Design review of an antibody Fv against cob(I)yrinic acid a,c-diamide adenosyltransferase

This site on cob(I)yrinic acid a,c-diamide adenosyltransferase mixes carboxylates and amides with small nonpolar patches, spread over helices, a strand and a loop. An antibody has to cover those patches while replacing the hydrogen bonds that the polar groups would otherwise make with water. All structures and outcomes here are computed, and none comes from an experiment.

Target sequence: MEKINLELAKKVIAGAEKEAGNIGVQMVISVMDDGGNLVATHRMDDAWLASVDIARNKAWTAVALKMPTSNLEEATVPNAELWGLNTTNQGKIVVFGGGFPLEKDGKIVGAVGVSGGAVPQDVQVAQAAVDTFNAEK

Starting Fv: VH: EVQLVQSGAEVKKPGSSVKVSCKASGYTFNDYIISWVRQAPGQGLEWMGEIVPISGTTYYAQKFQGRVTITADESTSTAYMELSSLRSEDTAVYYCARSDYSRIGVLEYWGQGTLVTVSS VL: NFMLTQPHSVSESPGKTVTISCTRSSGSILINLVQWYQQRPGSAPTTVIYRFTNRPSGVPDRFSGSIDSSSNSASLTISGLKTEDEADYYCQSKDYQTVYTVFGGGTKLTVL

Here is the predicted structure of the unmutated complex.
């Protein structure tokens, strides 16, 4: 099974940065391997400082739960089954969009997380990272 | 109130092209994705592709890659789907539909559909 | 990409309950959220369930969605069947890896 290395992570991040530029939003983009270990993080100039932690944790959440972080949004509102999920794991679980697993041959080999704009913008930039990964893997 | 209004029915000859329009109203055009779905007579729904209007990024189903072009014009709030090299099996109703950027893929609003008939 | 498989047709009497399955061919059903659409003859589809279980405003509460992880499927259940429920029903997911929207083959519901 191919592991995400730094070279691939940098390409994935570059694809996300291109899309962030296309939509005019400064982002933090983080890539993790299949063990939830950070491989690379880029903070575009003037991207929110808080987004450094948020982007990293979106990637962590995506690999740790094996799903896009947007899947968690409605399950974690008050009175929903998973209300309070975001308080587990010392607050690392991010329950809104912008994190995706990265898959090869049906297996998760890492994840990407993006933060810096509105959630739909984060998701769009994170999707560009996934698209780049799929073209390069 | 969100509306997607499509261009009228068309009759085409094999080998030609068709361009269907989808005019959106009631929302900010660039904030949502436009997908195109077709349905041949008596058949199921078949996804063709989509466009992210703010960046112009497009995604196409493999079956249509090379024959379909999806575009968007923010100034008129209109998306277009052009299908080339038409064959009789392209006879179908073509729908546009709106979804959000969350990638959950709910097609919440649909156009009324455009019948394209390909006959010689 | 994965496939979504539905029964071709189902039928049941007014007042009864019907369940339509949507089985995913590969990967867990839980990874990509499932929507359900109703399509009456000559009309565009409309959403009756999204995110497995949520009803849009205006959809009667006799429409419900569920998941069965052991069979890798989602289901649409319609209780208290009415003749106006006679339609085609499609399940749908979006593959986040390819952005490909996947529809099930459709189920024709007949209310006898």
């Amino acid at each position: 099974m191919e592991k995400i290395n730094l070279e691939l992570a940098k390409k994935v991040i570059a694809g996300a940065e291109k899309e962030a530029g296309n939509i005019g939003v400064q982002m933090v983009i983080s890539v993790m391997d299949d063990g939830g270990n950070l491989v690379a993080t880029h903070r575009m100039d003037d991207a929110w400082l808080a987004s450094v932690d948020i982007a990293r944790n979106k990637a962590w959440t995506a690999v740790a739960l094996k799903m896009p972080t947007s899947n968690l949004e409605e399950a974690t509102v008050p009175n929903a089954e998973l209300w309070g999920l975001n308080t587990t794991n010392q607050g690392k679980i991010v329950v809104f969009g912008g994190g995706f697993p990265l898959e090869k041959d049906g297996k998760i080999v890492g994840a990407v997380g993006v933060s810096g704009g509105a959630v739909p913008q984060d998701v769009q930039v994170a999707q560009a990272a996934v698209d780049t990964f799929n073209a390069e893997k | 109130e969100v509306q997607l209004v499509q261009s009228g029915a068309e009759v085409k000859k094999p080998g030609s092209s068709v361009k269907v329009s989808c005019k959106a109203s009631g929302y900010t055009f660039n904030d949502y994705i436009i997908s195109w779905v077709r349905q041949a007579p008596g058949q199921g729904l078949e996804w063709m592709g989509e466009i992210v209007p703010i960046s112009g990024t497009t995604y196409y189903a493999q079956k249509f890659q090379g024959r379909v072009t999806i575009t968007a014009d923010e100034s008129t709030s209109t998306a277009y789907m052009e299908l080339s090299s038409l064959r009789s099996e392209d006879t179908a109703v073509y729908y546009c539909a709106r979804s959000d950027y969350s990638r959950i893929g709910v097609l919440e609003y649909w156009g009324q559909g455009t019948l394209v008939t390909v006959s010689s | 990409n994965f496939m979504l498989t539905q029964p071709h047709s189902v039928s049941e009497s007014p007042g009864k309950t019907v369940t339509i399955s949507c089985t995913r061919s590969s990967g867990s059903i839980l990874i990509n959220l499932v929507q359900w659409y109703q399509q009456r003859p000559g009309s565009a589809p409309t959403t009756v369930i999204y995110r497995f279980t949520n009803r849009p405003s205006g959809v009667p509460d006799r429409f419900s969605g569920s998941i069965d992880s052991s069979s890798n499927s989602a289901s649409l259940t319609i209780s208290g069947l009415k003749t106006e429920d006679e339609a085609d029903y499609y399940c749908q997911s979006k593959d986040y890896q390819t952005v490909y929207t996947v529809f099930g083959g459709g189920t024709k519901l007949t209310v006898l």

Numbering runs sequentially along each chain, without an antibody scheme, and binder residues are marked heavy or light.

In the starting model, heavy V52, I54, S55 and Y59 of CDR-H2 meet target Q124, I23, E19 and D131, respectively. Heavy Y101 and R103 of CDR-H3 lie along the target helix spanning P120 to Q127. Light Y96 and Q97 of CDR-L3 engage the target strand from F100 to E103, while light I31 and L33 meet target N71, and light R51 and N54 pair with target E74. This design is the first lead.

Heavy R103Y + light Y96K + light Q97V is predicted to impair binding severely. In the lead, heavy R103 rests against target F100, V123 and Q127. Light Y96 covers target P68, F100 and P101 and hydrogen-bonds to E103, and light Q97 bonds to the target P101 backbone. The mutant cannot be placed reliably, and the damage cannot be assigned to any one mutation.

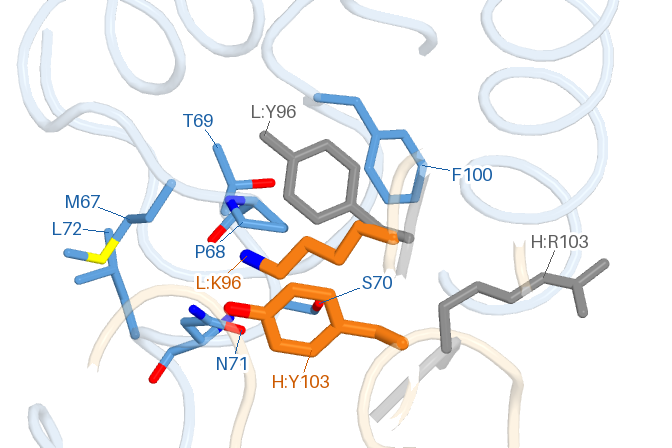
Light Y96K and heavy R103Y are overlaid on the lead's pose near target P68, N71 and F100, with old side chains gray, new ones orange and target residues blue. Throughout, dashed lines are the polar contacts of just the one model drawn; the discussion ignores those that don't recur across predictions.

Heavy I104N leaves predicted binding about the same. The isoleucine in CDR-H3 only grazes target S70, whereas asparagine hydrogen-bonds to it. The new bond may just repay the cost of taking water from the amide, and the lead stays as it is.

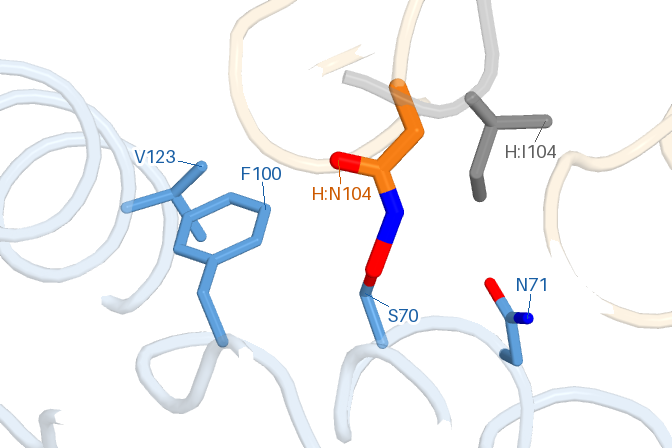
Heavy I104N is shown with target S70, N71, F100 and V123.

With heavy I104H + light Y96L + light Q97L, binding is predicted to be greatly impaired. Leucine can reproduce neither the light Y96 hydrogen bond to target E103 nor the light Q97 bond to the target backbone. That is a plausible cause, but no dependable complex emerges, and the histidine may also contribute.

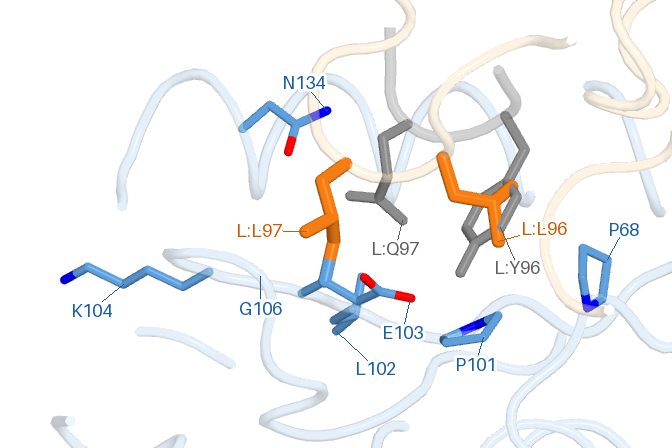
Light Y96L and Q97L appear beside target P68, P101, E103 and N134.

Light S28N makes no appreciable difference to predicted binding and is not kept. Neither residue at this CDR-L1 position holds a lasting contact with the target. Elsewhere, heavy S55 loses its hydrogen bond to target E19, at no evident cost.

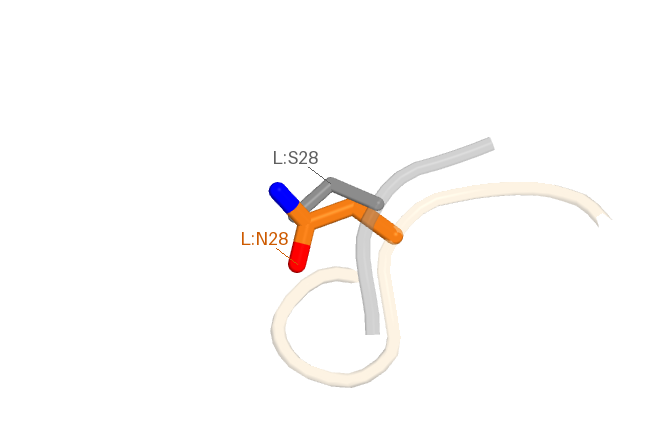
Light S28N is shown with no target residue close enough to draw.

Heavy I104G is predicted to impair binding sharply. The faint contact with target S70 disappears, and heavy Y101 no longer rests on target P120. Since asparagine is tolerated here, lost hydrophobicity is an unlikely cause. More probably, glycine loosens CDR-H3 and unsettles its neighbors.

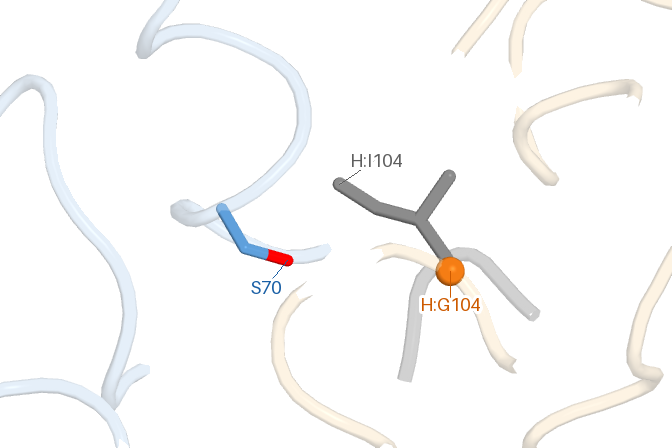
Heavy I104G is drawn next to target S70.

For heavy Y59F + light L30Y + light N54R, the prediction is badly impaired binding. Phenylalanine lacks the hydroxyl that heavy Y59 offers target D131, tyrosine adds bulk where light L30 brushes target N71, and a long arginine replaces light N54, a hydrogen-bond partner of target E74. The mutant has no trustworthy placement, and these effects cannot be separated.

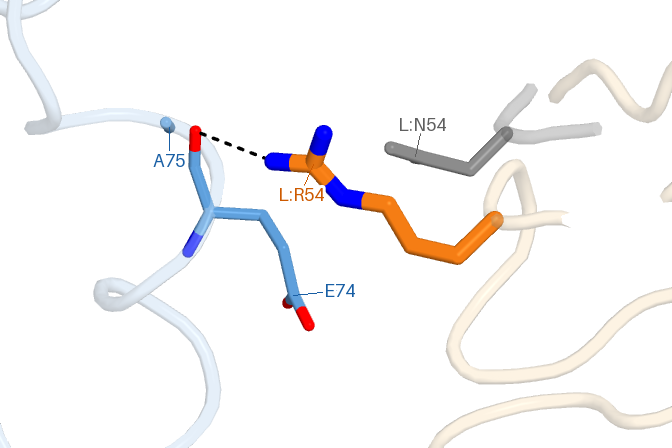
Light N54R is shown with target E74 and A75.

Heavy Y59I alone is predicted to impair binding severely. The tyrosine both lies against target D131 and hydrogen-bonds to it. A shorter, branched isoleucine has no donor for that carboxylate, which may explain why no reliable bound arrangement is found.

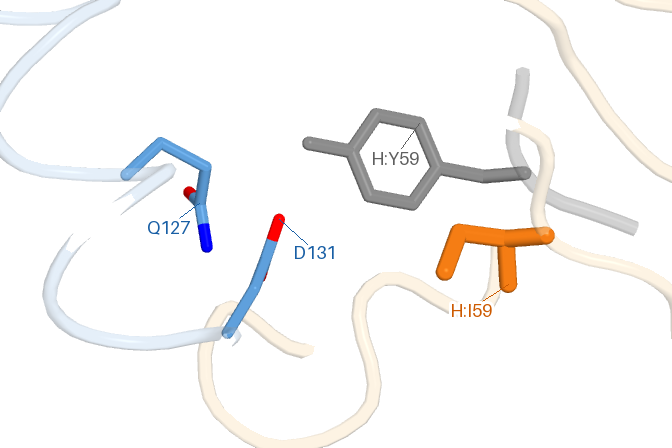
Heavy Y59I appears with target Q127 and D131.

Light Y96L, as a single mutation, is predicted to impair binding drastically. Leucine remains nonpolar but gives up the broad ring over target P68, F100 and P101 and the hydroxyl that reaches target E103. The binding mode becomes uncertain. This change would suffice to explain the earlier triple mutant containing it, though it does not clear the other two mutations.

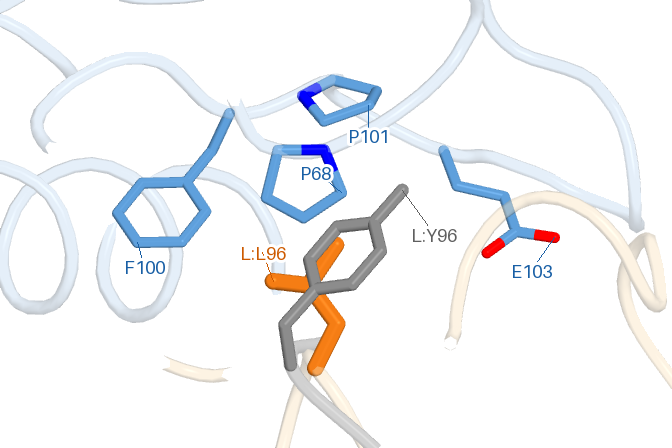
Light Y96L is shown among target P68, F100, P101 and E103.

Light V34A is predicted to improve binding. Neither side chain at this CDR-L1 position touches the target steadily, so the effect appears indirect. Light I31 gains packing against target M67, while light R51 loses its packing against target E74 and light Y96 its backbone hydrogen bond to target Q127. A smaller residue may let the loop settle differently. This mutant becomes the current lead.

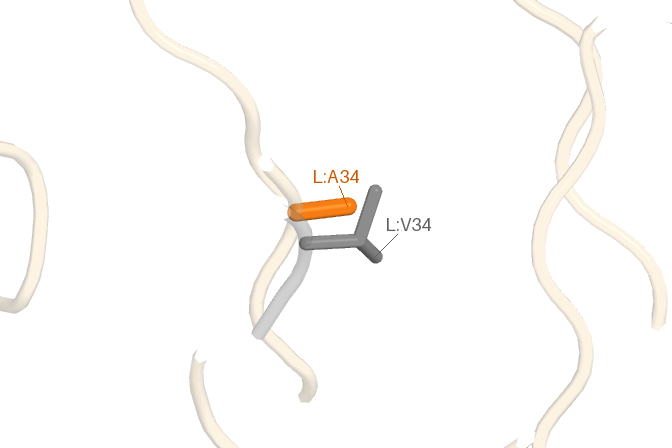
Light V34A is drawn without target residues, as none lies close enough.

Adding light L33S is predicted to impair binding. Both leucine and serine only skim target N71, but the surroundings shift. Light I31 leaves target M67, and light N54 trades its hydrogen bond to target E74 for packing. A new backbone bond from light L30 to target N71 and a salt bridge from light R51 to target E73 evidently fail to compensate. The leucine, which may brace the loop, stays.

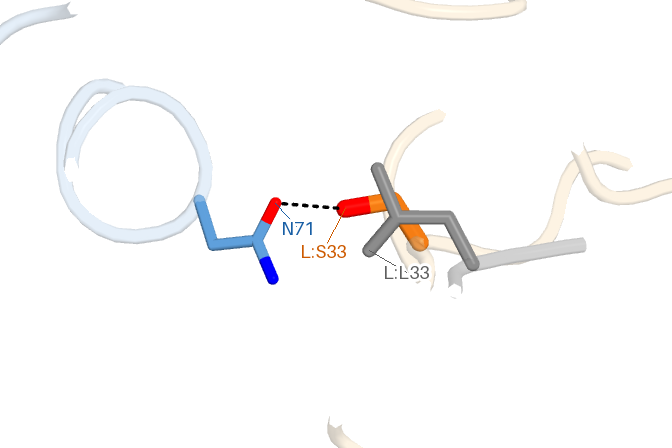
Light L33S is shown beside target N71.

Together, heavy I54M + heavy I104N + heavy L107F are predicted to improve binding. Where heavy I54 meets only target I23, the longer, flexible methionine also reaches target Q121 and Q124, and heavy V52 regains contact with that Q124. Heavy 104 loses the packing against target V123 that it has in the current lead, and heavy 107 has no steady target contact as either residue. Methionine offers the most visible explanation, but no mutant isolates it. All three mutations are carried forward.

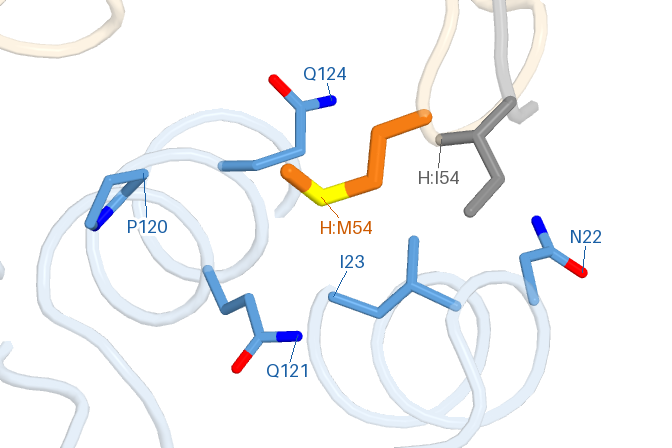
Heavy I54M appears with target I23, P120, Q121 and Q124.

On this new lead, light S28N leaves predicted binding essentially unchanged. The position again has no persistent target partner as either residue, and serine is retained.

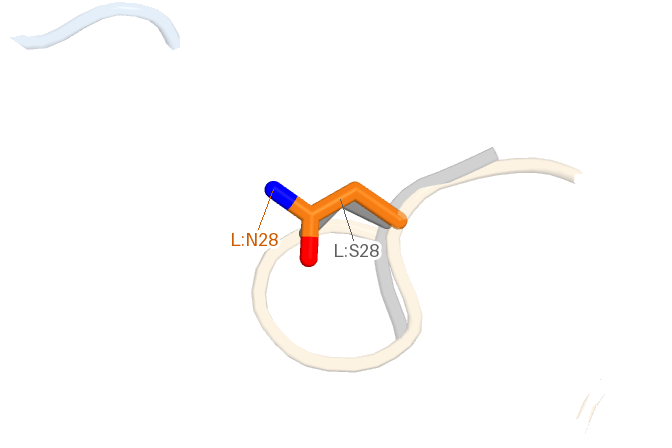
Light S28N is shown with no target residue in drawing range.

Light Y96F + light Q97N + light T98N is predicted to impair binding heavily. Phenylalanine keeps the ring but loses the hydroxyl directed at target E103. Asparagine shortens the reach of light Q97, which now bonds to the backbone of that glutamate, while light T98 only brushes target N134. No convincing complex results, suggesting that this loop needs precise polar geometry, although the individual effects are unresolved.

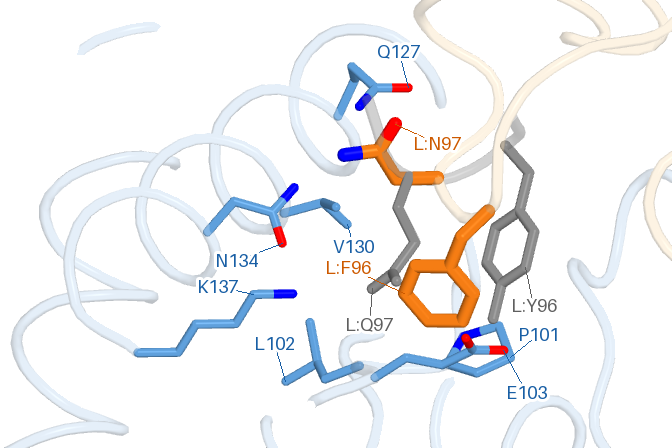
Light Q97N and Y96F are overlaid on the lead's pose near target P101, E103, Q127 and N134.

With heavy V106P, binding is predicted to improve. Neither valine nor proline contacts the target steadily, but heavy N104 gains a hydrogen bond to the target S70 backbone and heavy Y59 gains one to target Q124, which heavy M54 stops touching. Proline restricts the backbone and may hold CDR-H3 in a shape suited to the site. The mutation joins the current lead.

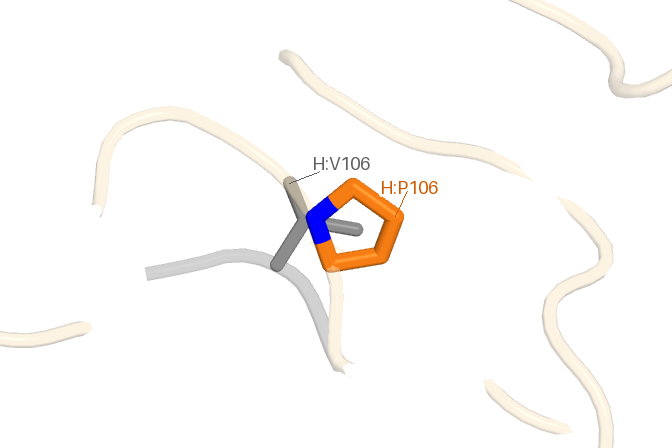
Heavy V106P is drawn with no target residue near enough to include.

Heavy Y59P is predicted to impair binding profoundly. It removes a tyrosine that now hydrogen-bonds to both target Q124 and D131, and the mutant has no credible docked position. Proline can make neither bond and may also distort the local backbone.

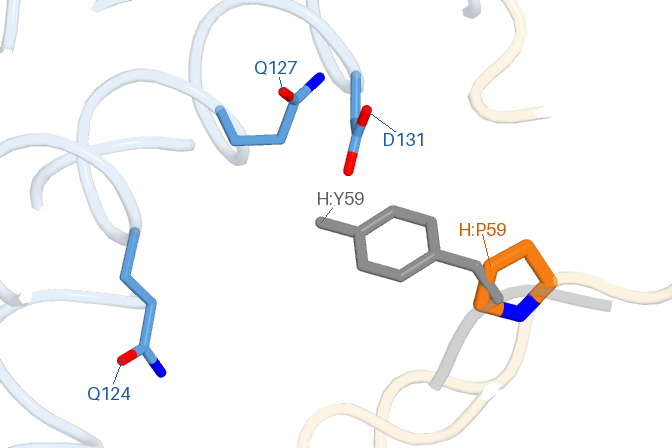
Heavy Y59P is shown with target Q124, Q127 and D131.

Predicted binding holds about level with heavy N104Q. Asparagine bonds to the side chain and backbone of target S70, whereas the longer glutamine lies against target S70 and N71 and bonds to the latter. One set of polar contacts seems to substitute for the other, and the lead keeps asparagine.

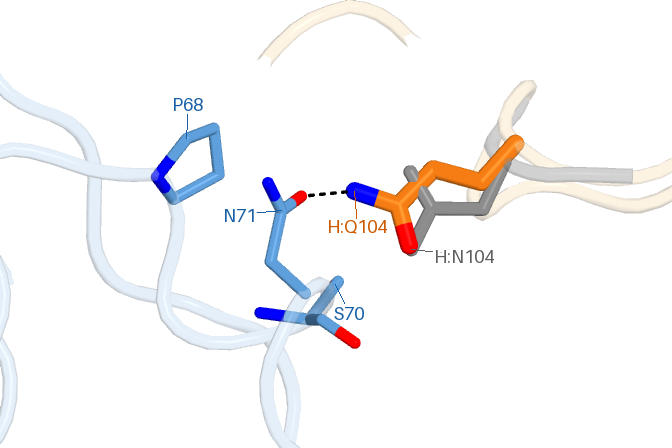
Heavy N104Q appears beside target P68, S70 and N71.

Heavy N104G + light I31M + light K94L is predicted to impair binding greatly. Glycine loses both bonds to target S70. Light 31 keeps its backbone bond to target N71 but moves its packing from target M67 to K66, and light 94 has no steady target contact either way. Heavy Y59 loses its bond to target Q124, and light R51 and N54 lose their polar links to target E74. New packing by light L33 on target N71 and light Y50 on target E74 does not make up the difference. Glycine is a suspect, given its earlier effect alone, but the others may share the blame.

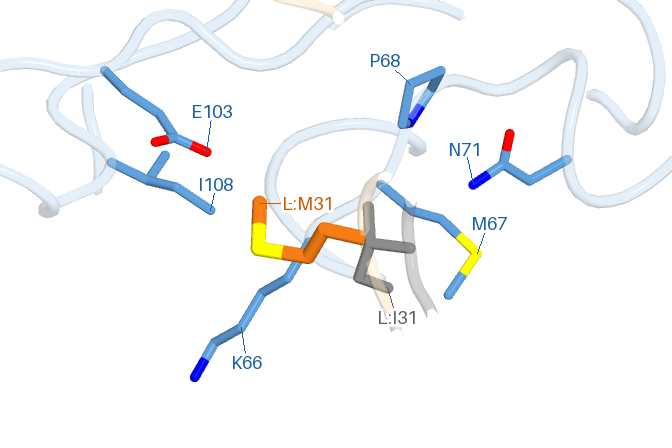
Light I31M is shown with target K66, M67, P68 and N71.

The best design overall carries heavy I54M + heavy I104N + heavy V106P + heavy L107F + light V34A. It is predicted to bind far better than the starting Fv, and its interface is modelled with confidence.

Final Fv: VH: EVQLVQSGAEVKKPGSSVKVSCKASGYTFNDYIISWVRQAPGQGLEWMGEIVPMSGTTYYAQKFQGRVTITADESTSTAYMELSSLRSEDTAVYYCARSDYSRNGPFEYWGQGTLVTVSS VL: NFMLTQPHSVSESPGKTVTISCTRSSGSILINLAQWYQQRPGSAPTTVIYRFTNRPSGVPDRFSGSIDSSSNSASLTISGLKTEDEADYYCQSKDYQTVYTVFGGGTKLTVL

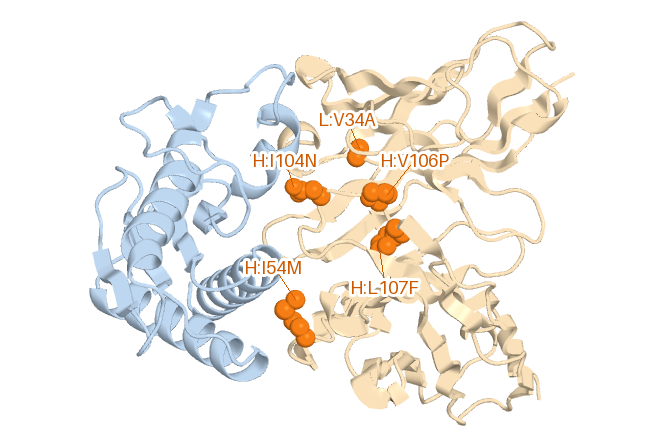
The whole final complex shows the target in pale blue, the binder in pale orange and the side chains that differ from the start as orange spheres.

The predictions favor a binder built around two tyrosines, each combining packing with a hydrogen bond to a carboxylate. Heavy Y59 serves target D131 and also Q124, while light Y96 covers target P68 and P101 and bonds to E103. Every mutant replacing either fares far worse, although phenylalanine appears only alongside other mutations. The favored model also keeps light Q97 against the target strand, light I31 on target M67, heavy R103 at target Q124, and light R51 and N54 as cation and hydrogen-bond partner for target E74. None of these is tested alone.

Around that core, the predictions favor alanine at light 34 and proline at heavy 106, both apparently acting through loop shape. A flexible nonpolar methionine at heavy 54 fits over target I23, P120 and Q121, though its benefit is seen only together with heavy N104 and F107. Heavy 104 accepts isoleucine or an amide near target S70. The changes to avoid are glycine at heavy 104, serine in place of light L33, and loss of either anchoring tyrosine.